Tuning a nanobody against azurin

The target is azurin from Luteimonas aestuarii: MDADSRAADVAGCATILTSNDAMQFDADAIVIPASCASFTIHLTHVGTLPIGAMGHNVVIARAADMPAIVADGMAATPRHIKPGDTRVIAHTDMIGGGGSTSVTFDVALVREGGPYRFFCSFPGHLARMQGSLQVQ

The starting binder is a nanobody of 120 residues: QVQLQESGGGLVQAGGSLRLSCAASGSLSSEFKMDWDRQAPGKQRELVATIGHDGIAMYADSVKGRFTISRDNAKNTVYLQMNSLKPEDTAVYYCNAKPPIGPGGLYKYWGQGTQVTVSS

Co-folded model of the target and the binder:
Amino acid sequence: MDADSRAADVAGCATILTSNDAMQFDADAIVIPASCASFTIHLTHVGTLPIGAMGHNVVIARAADMPAIVADGMAATPRHIKPGDTRVIAHTDMIGGGGSTSVTFDVALVREGGPYRFFCSFPGHLARMQGSLQVQ
Amino acid sequence: QVQLQESGGGLVQAGGSLRLSCAASGSLSSEFKMDWDRQAPGKQRELVATIGHDGIAMYADSVKGRFTISRDNAKNTVYLQMNSLKPEDTAVYYCNAKPPIGPGGLYKYWGQGTQVTVSS
């Protein structure tokens, strides 16, 4: 058991990922069941701060691409994802406190060729807001 | 601090229905995620259903279409409507709440459980 891993609760082929005003996700790992053809991440933001101050999204990409995606997204206001970034496998909208958003993606895109990560691309959030994503 | 109390379990014949309730005392916020888990004798606890603070619900494949999770934030209560019950649904059912603040799913509040027994 990896004491540093906090896997998201997965129900069927979906999970609810919670974020807050302390720059936290409530999980640091998403394990997608191998039987899923598609997977849904529903992101909620339970804080009160507005999108411009404490925005959160979920971005899915290869671990190797993650730092460059965040760097390139820094100036790409307001979504903080460079338009047309082909390294981004899937992403939610950016939301502020009280918001919710979802993304559904094809599991085939992350079944092989990893490792993969999920992360927030809002400037300054990466160090605290990321985790592993894998199919098992 | 949150305390959770499950009720509504019992003995029911296959094909029947039960509605479980999970009443919260203390400061249960509408911001908490709420889950129902179950544990059959000698088996690992498994997630059955989850509901976010916004009311979006997700289900294990084994219960999808038969079970419905819902929440009534005014009553600080979460429900699990269980229809078309099968003997394999026999288990102790636990309600749990995951706070939106602090470390992720590391800190959950758990109820004591309610027994559901489905006879053939």

Both chains are numbered sequentially, without an antibody numbering scheme. The site on azurin combines strand residues (A14 to T18, H42, T44 and S100) with loops that include the N-terminal stretch up to G12, the run from Q24 to D28, and V46. At the start, the binder's CDR2 lies along the strands, while lysines from CDR1 and CDR3 pair with the target's D9 and D26. Every structure and every shift in binding described here comes from computation, and none has been checked by measurement.

Each trial alters the current lead, meaning the best design so far, and is compared with it. All swaps are in the binder.

Trial 1. M58S, in CDR2, is predicted to bind far more weakly. The methionine lies across target A14, T15 and I16, whereas with serine the model cannot settle on a reliable binding arrangement. A short polar side chain probably cannot cover this largely nonpolar patch, and the swap is dropped.

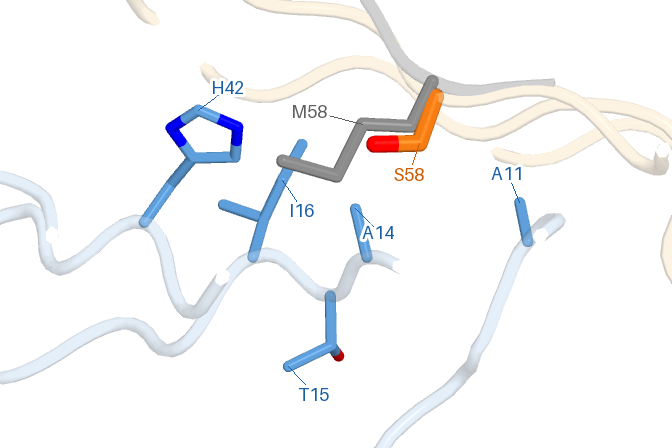
M58S beside target A11, A14, T15, I16 and H42, with the old side chain in gray, the new one in orange and target residues in blue. The close-ups each come from a single predicted structure, whose polar contacts are dashed; only those that persist from model to model count as bonds in the text.

Trial 2. G102D, in CDR3, leaves predicted binding about the same. Neither glycine nor aspartate keeps a lasting contact with azurin, so the new charge appears to have no partner. Binder K98 comes to rest against target D26, to no evident benefit. The starting design remains the current lead.

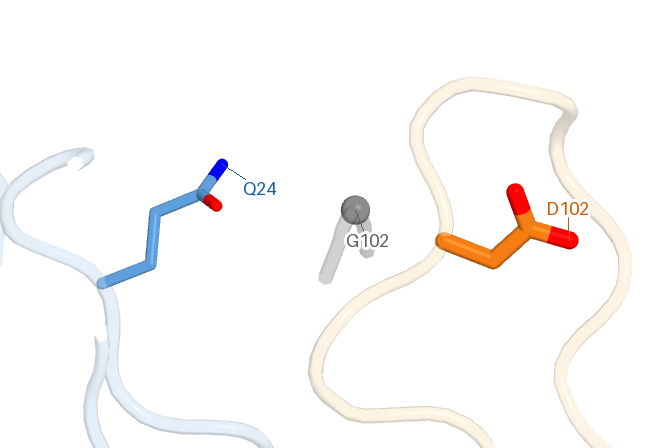
G102D shown with target Q24.

Trial 3. With L106Y and Y107F together in CDR3, the design is more likely to bind, by the model. Leucine 106 rests against target R6, while the tyrosine rests against S5. Position 107 has no consistent contact before or after. This small rearrangement does not clearly explain the gain, and neither swap can claim it alone. Both enter the current lead.

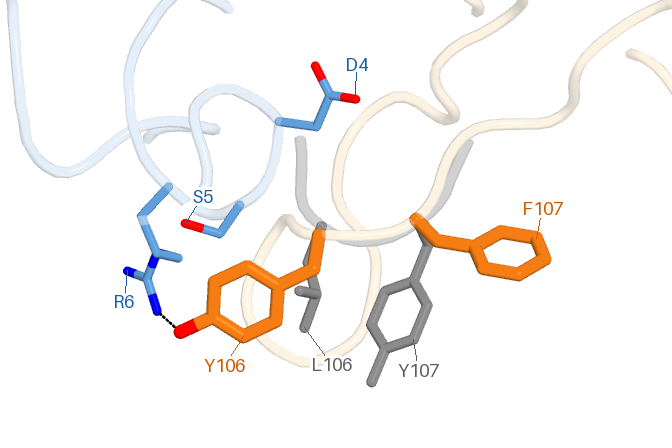
L106Y and Y107F near target D4, S5 and R6.

Trial 4. Y59V, in CDR2, makes the design much less likely to bind, by the model. The backbone of Y59 hydrogen bonds to the backbone of target G12, but valine only grazes A11 and G12. Valine has the same backbone groups, so the side chain may matter by holding the main chain in position. Tyrosine stays.

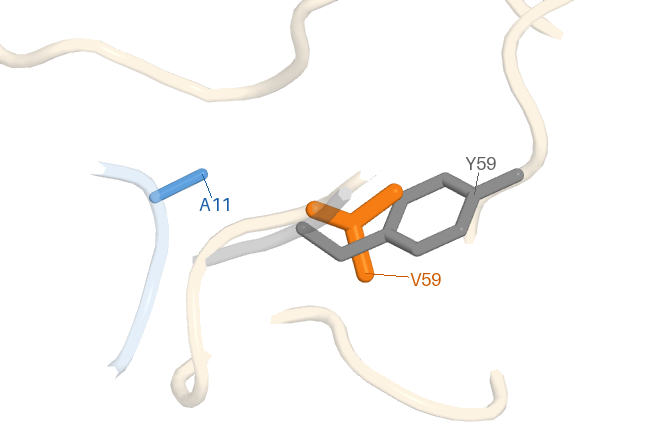
Y59V next to target A11.

Trial 5. K33Q in CDR1, combined with Y106I in CDR3, is predicted to bind more weakly. K33 forms a salt bridge with target D26, lies against I16 and hydrogen bonds to its backbone; neutral glutamine merely brushes I16 and T18. Isoleucine 106 keeps the contact with target S5 and adds D26, and binder K98 also pairs with D26. Losing K33's interactions is the likelier cause, though the swaps are not separated. Neither is kept.

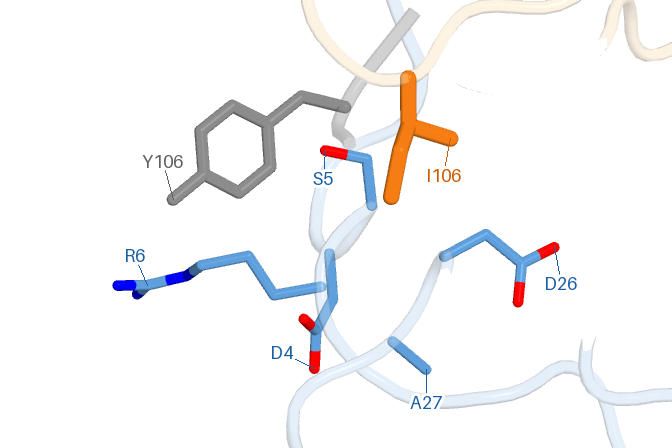
Y106I among target D4, S5, R6, D26 and A27.

Trial 6. E31W in CDR1 and G104Q in CDR3 together make little difference to predicted binding. Tryptophan leans on target V46 as glutamate does, and position 104 stays free of lasting contact. Binder H53 loses touch with target V46, and binder I101 with target F25. The large ring seems to buy no net advantage, and the current lead stands.

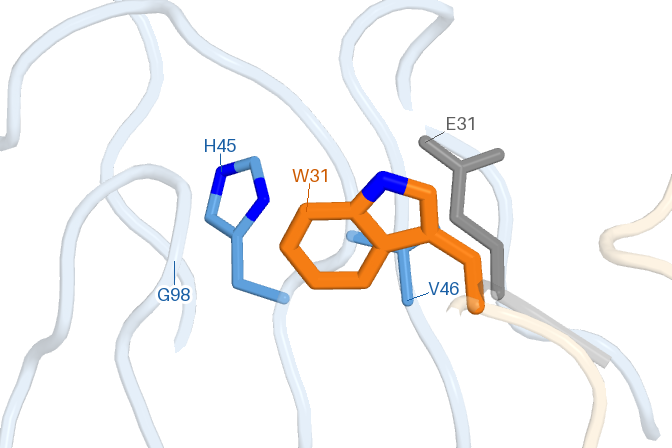
E31W with target H45, V46 and G98.

Trial 7. After Y106D, the design is about as likely to bind, by the model. The tyrosine's contact with target S5 gives way to a hydrogen bond between the two backbones. Binder K98 loses its salt bridge to target D9, and binder I101 leaves target F25 and D26. These changes may offset one another, or simply matter little. The swap is not adopted.

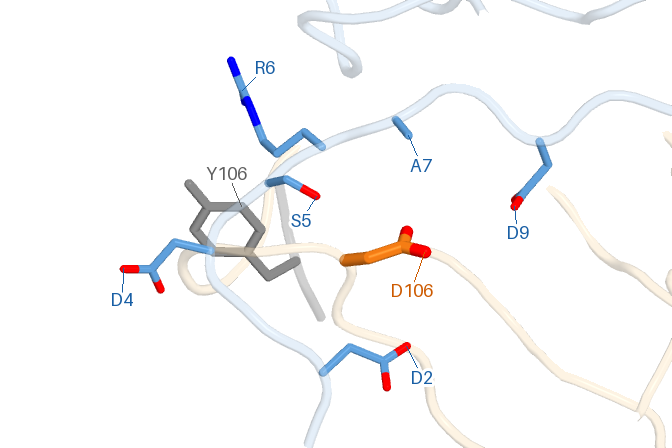
Y106D alongside target D2, D4, S5, R6, A7 and D9.

Trial 8. T50I, in CDR2, is predicted to bind more tightly. Threonine hardly reaches target A11 and I16, while isoleucine fits against both and against D9. A larger hydrocarbon side chain plausibly fills spare room beside these nonpolar residues. Meanwhile, binder K98 trades its salt bridge with target D9 for a hydrogen bond to the backbone of D26. I50 joins the current lead.

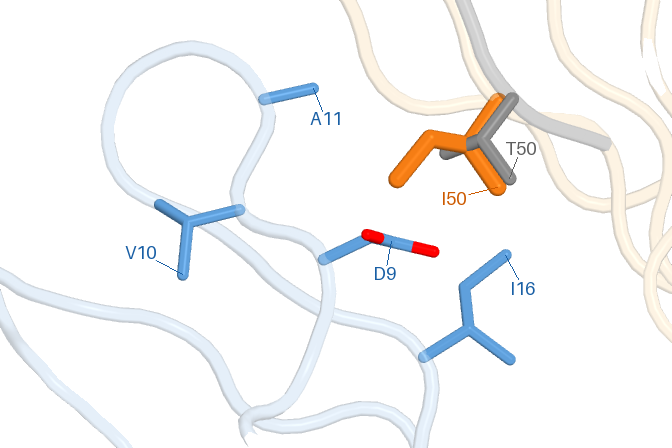
T50I with target D9, V10, A11 and I16.

Trial 9. D35H, in CDR1, makes the design more likely to bind, by the model. The aspartate sits close to target D9, putting negative charge against negative charge. Histidine rests against D9 instead, so relief of repulsion is a reasonable explanation, perhaps helped by the ring's contact. Binder M58 also picks up target T15, and binder K98 settles against target D26. H35 is carried forward.

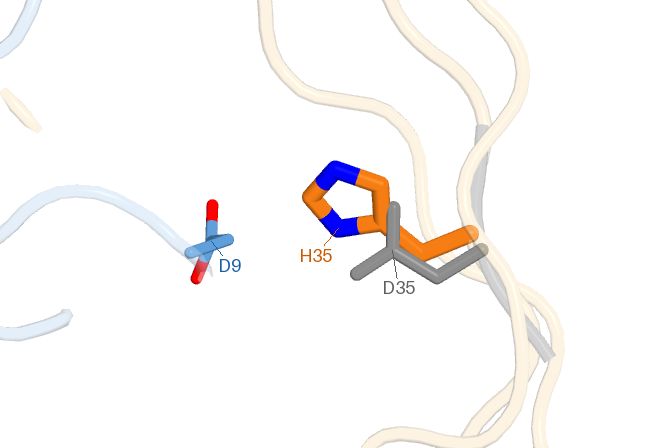
D35H beside target D9.

Trial 10. G52V, in CDR2, is predicted to bind much more weakly. Valine makes fuller contact with target I16 than glycine does, but its neighbours pay. Binder D54 loses its hydrogen bond to target H42, binder I50 leaves target A11, and binder K98 no longer lies against target D26. The added bulk probably wedges the surfaces apart or distorts the loop, so glycine stays.

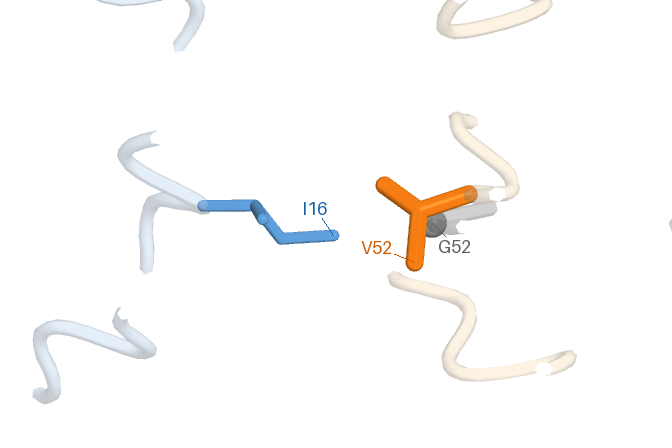
G52V next to target I16.

Trial 11. The CDR3 pair F107E and K108A leaves the design less likely to bind, by the model. In the current lead, F107 touches target M1 and K108 forms a salt bridge with D9. Neither replacement holds a contact, and binder K98 loses its hold on target D26. Making the loop more negative likely suits this acidic region poorly, although the blame cannot be divided between the swaps. Both are discarded.

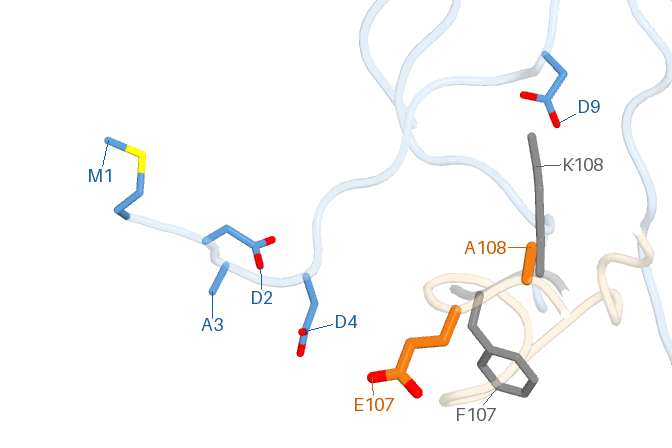
F107E and K108A near target M1, D2, A3, D4 and D9.

Trial 12. Y106G leaves predicted binding essentially level. The tyrosine now lies against target S5, R6 and D26, while glycine only skims S5. Together with the aspartate result, this suggests that the ring contributes little despite its visible contacts. The current lead keeps Y106.

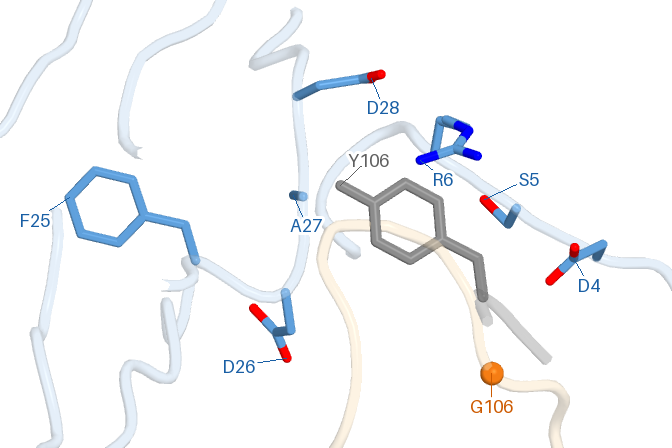
Y106G with target D4, S5, R6, F25, D26, A27 and D28.

Trial 13. With I101V and G102V in CDR3, the design is no more or less likely to bind, by the model. Position 101 exchanges glancing contacts with target Q24 and D26 for one with N20. Valine 102 sits more firmly against target Q24 than glycine does, but hydrocarbon against this polar edge seems to be worth little. The pair is left out.

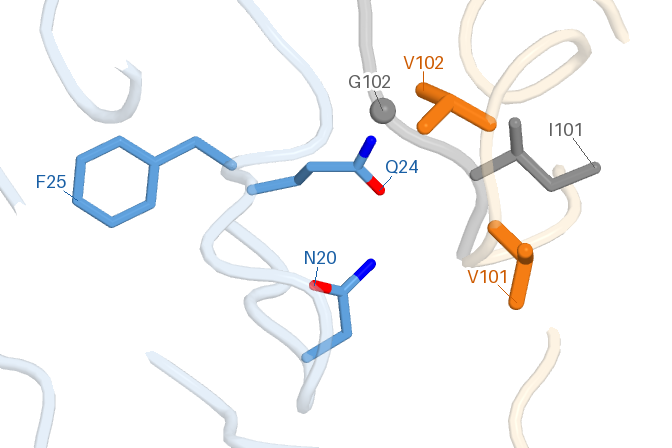
I101V and G102V near target N20, Q24 and F25.

Trial 14. H35P is predicted to bind far more weakly. Histidine rests against target D9, which proline scarcely reaches, and binder I50 loses both D9 and A11. Proline also lacks a backbone NH and may disturb the binder's strand here. Being uncharged is evidently not enough at this position, and H35 is retained.

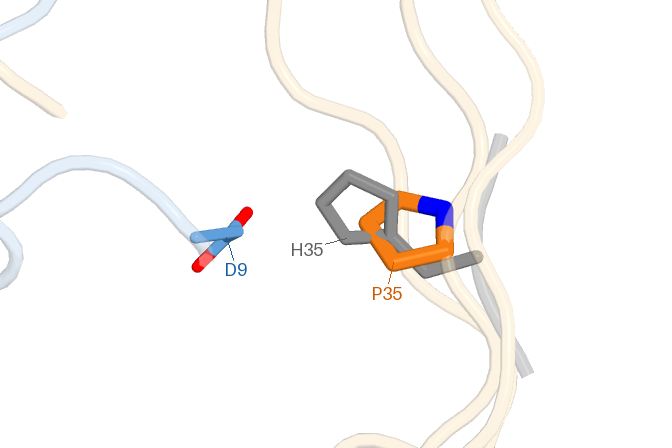
H35P beside target D9.

Trial 15. I56V, in CDR2, has little effect on predicted binding. The smaller valine still lies against target H42, so a shorter nonpolar side chain appears sufficient. Binder K98 slips away from target D26 without a noticeable cost. The current lead is unchanged.

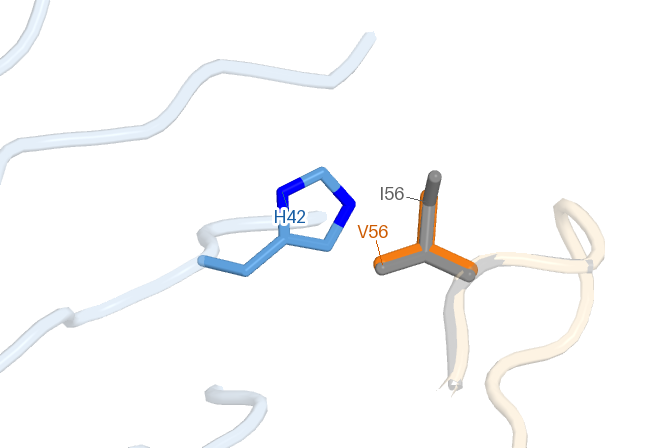
I56V next to target H42.

Trial 16. K98H and P100I, both in CDR3, give a design that is less likely to bind, by the model. K98 here has both its salt bridge to target D9 and its hydrogen bond to the D26 backbone; histidine merely rests against D26. Position 100 moves from target V46 to T18, N20 and D26, and binder H35 gains a hydrogen bond to target D9. Losing the lysine's charge or the proline's rigidity could each outweigh these additions. Neither swap is kept.

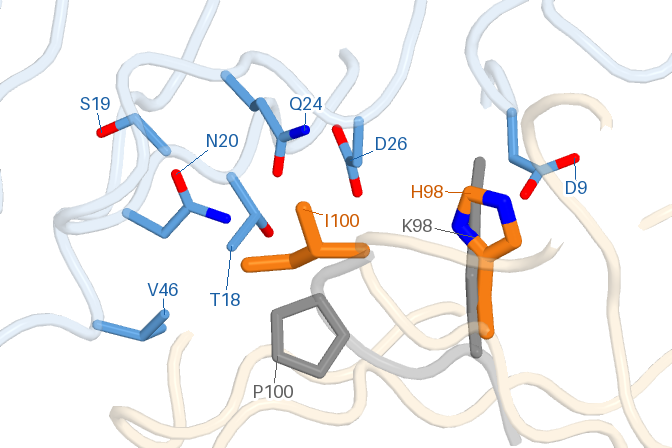
K98H and P100I with target D9, T18, S19, N20, Q24, D26 and V46.

Trial 17. I56D makes the design far less likely to bind, by the model. Isoleucine lies against target H42, whereas aspartate makes only faint contact with H42 and I16. Binder K98 again leaves target D26, but that also happens with the tolerated valine. The likelier problem is a charge placed where a nonpolar surface is needed. I56 stays.

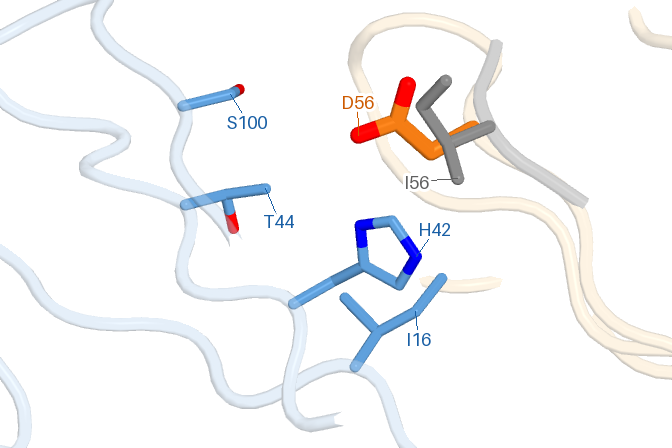
I56D among target I16, H42, T44 and S100.

The best design overall emerges from trial 9 and carries D35H, T50I, L106Y and Y107F. It is predicted to bind far more tightly than the starting nanobody, and the model is confident of its interface.

Its sequence is: QVQLQESGGGLVQAGGSLRLSCAASGSLSSEFKMHWDRQAPGKQRELVAIIGHDGIAMYADSVKGRFTISRDNAKNTVYLQMNSLKPEDTAVYYCNAKPPIGPGGYFKYWGQGTQVTVSS

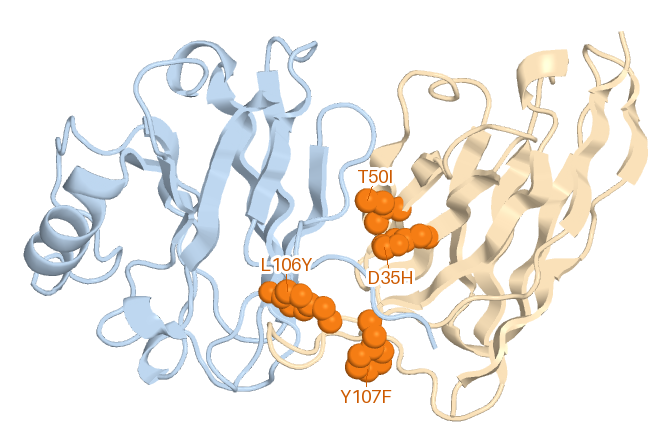
The whole final complex, with azurin in pale blue, the binder in pale orange and side chains that differ from the start as orange spheres.

Against this target, the predictions favor nonpolar cover from CDR2: binder I50 against target A11 and I16, binder M58 across target A14 to I16, and isoleucine or valine at binder position 56 against target H42. They also favor keeping binder G52 small and retaining Y59, whose backbone bonds to target G12. Binder D54 hydrogen bonds to target H42 and S100, though no trial swaps it.

Around the target's acidic D9 and D26, the predictions favor histidine at binder position 35 and lysines at 33, 98 and 108, with the caution that each lysine is only ever replaced alongside another swap. Binder positions 31, 101, 102, 104 and 106 tolerate substitutions, and extra contact there brings no clear reward. The predictions argue against an acid or proline at binder position 35, added bulk at 52, aspartate at 56, a small polar residue at 58 and valine at 59.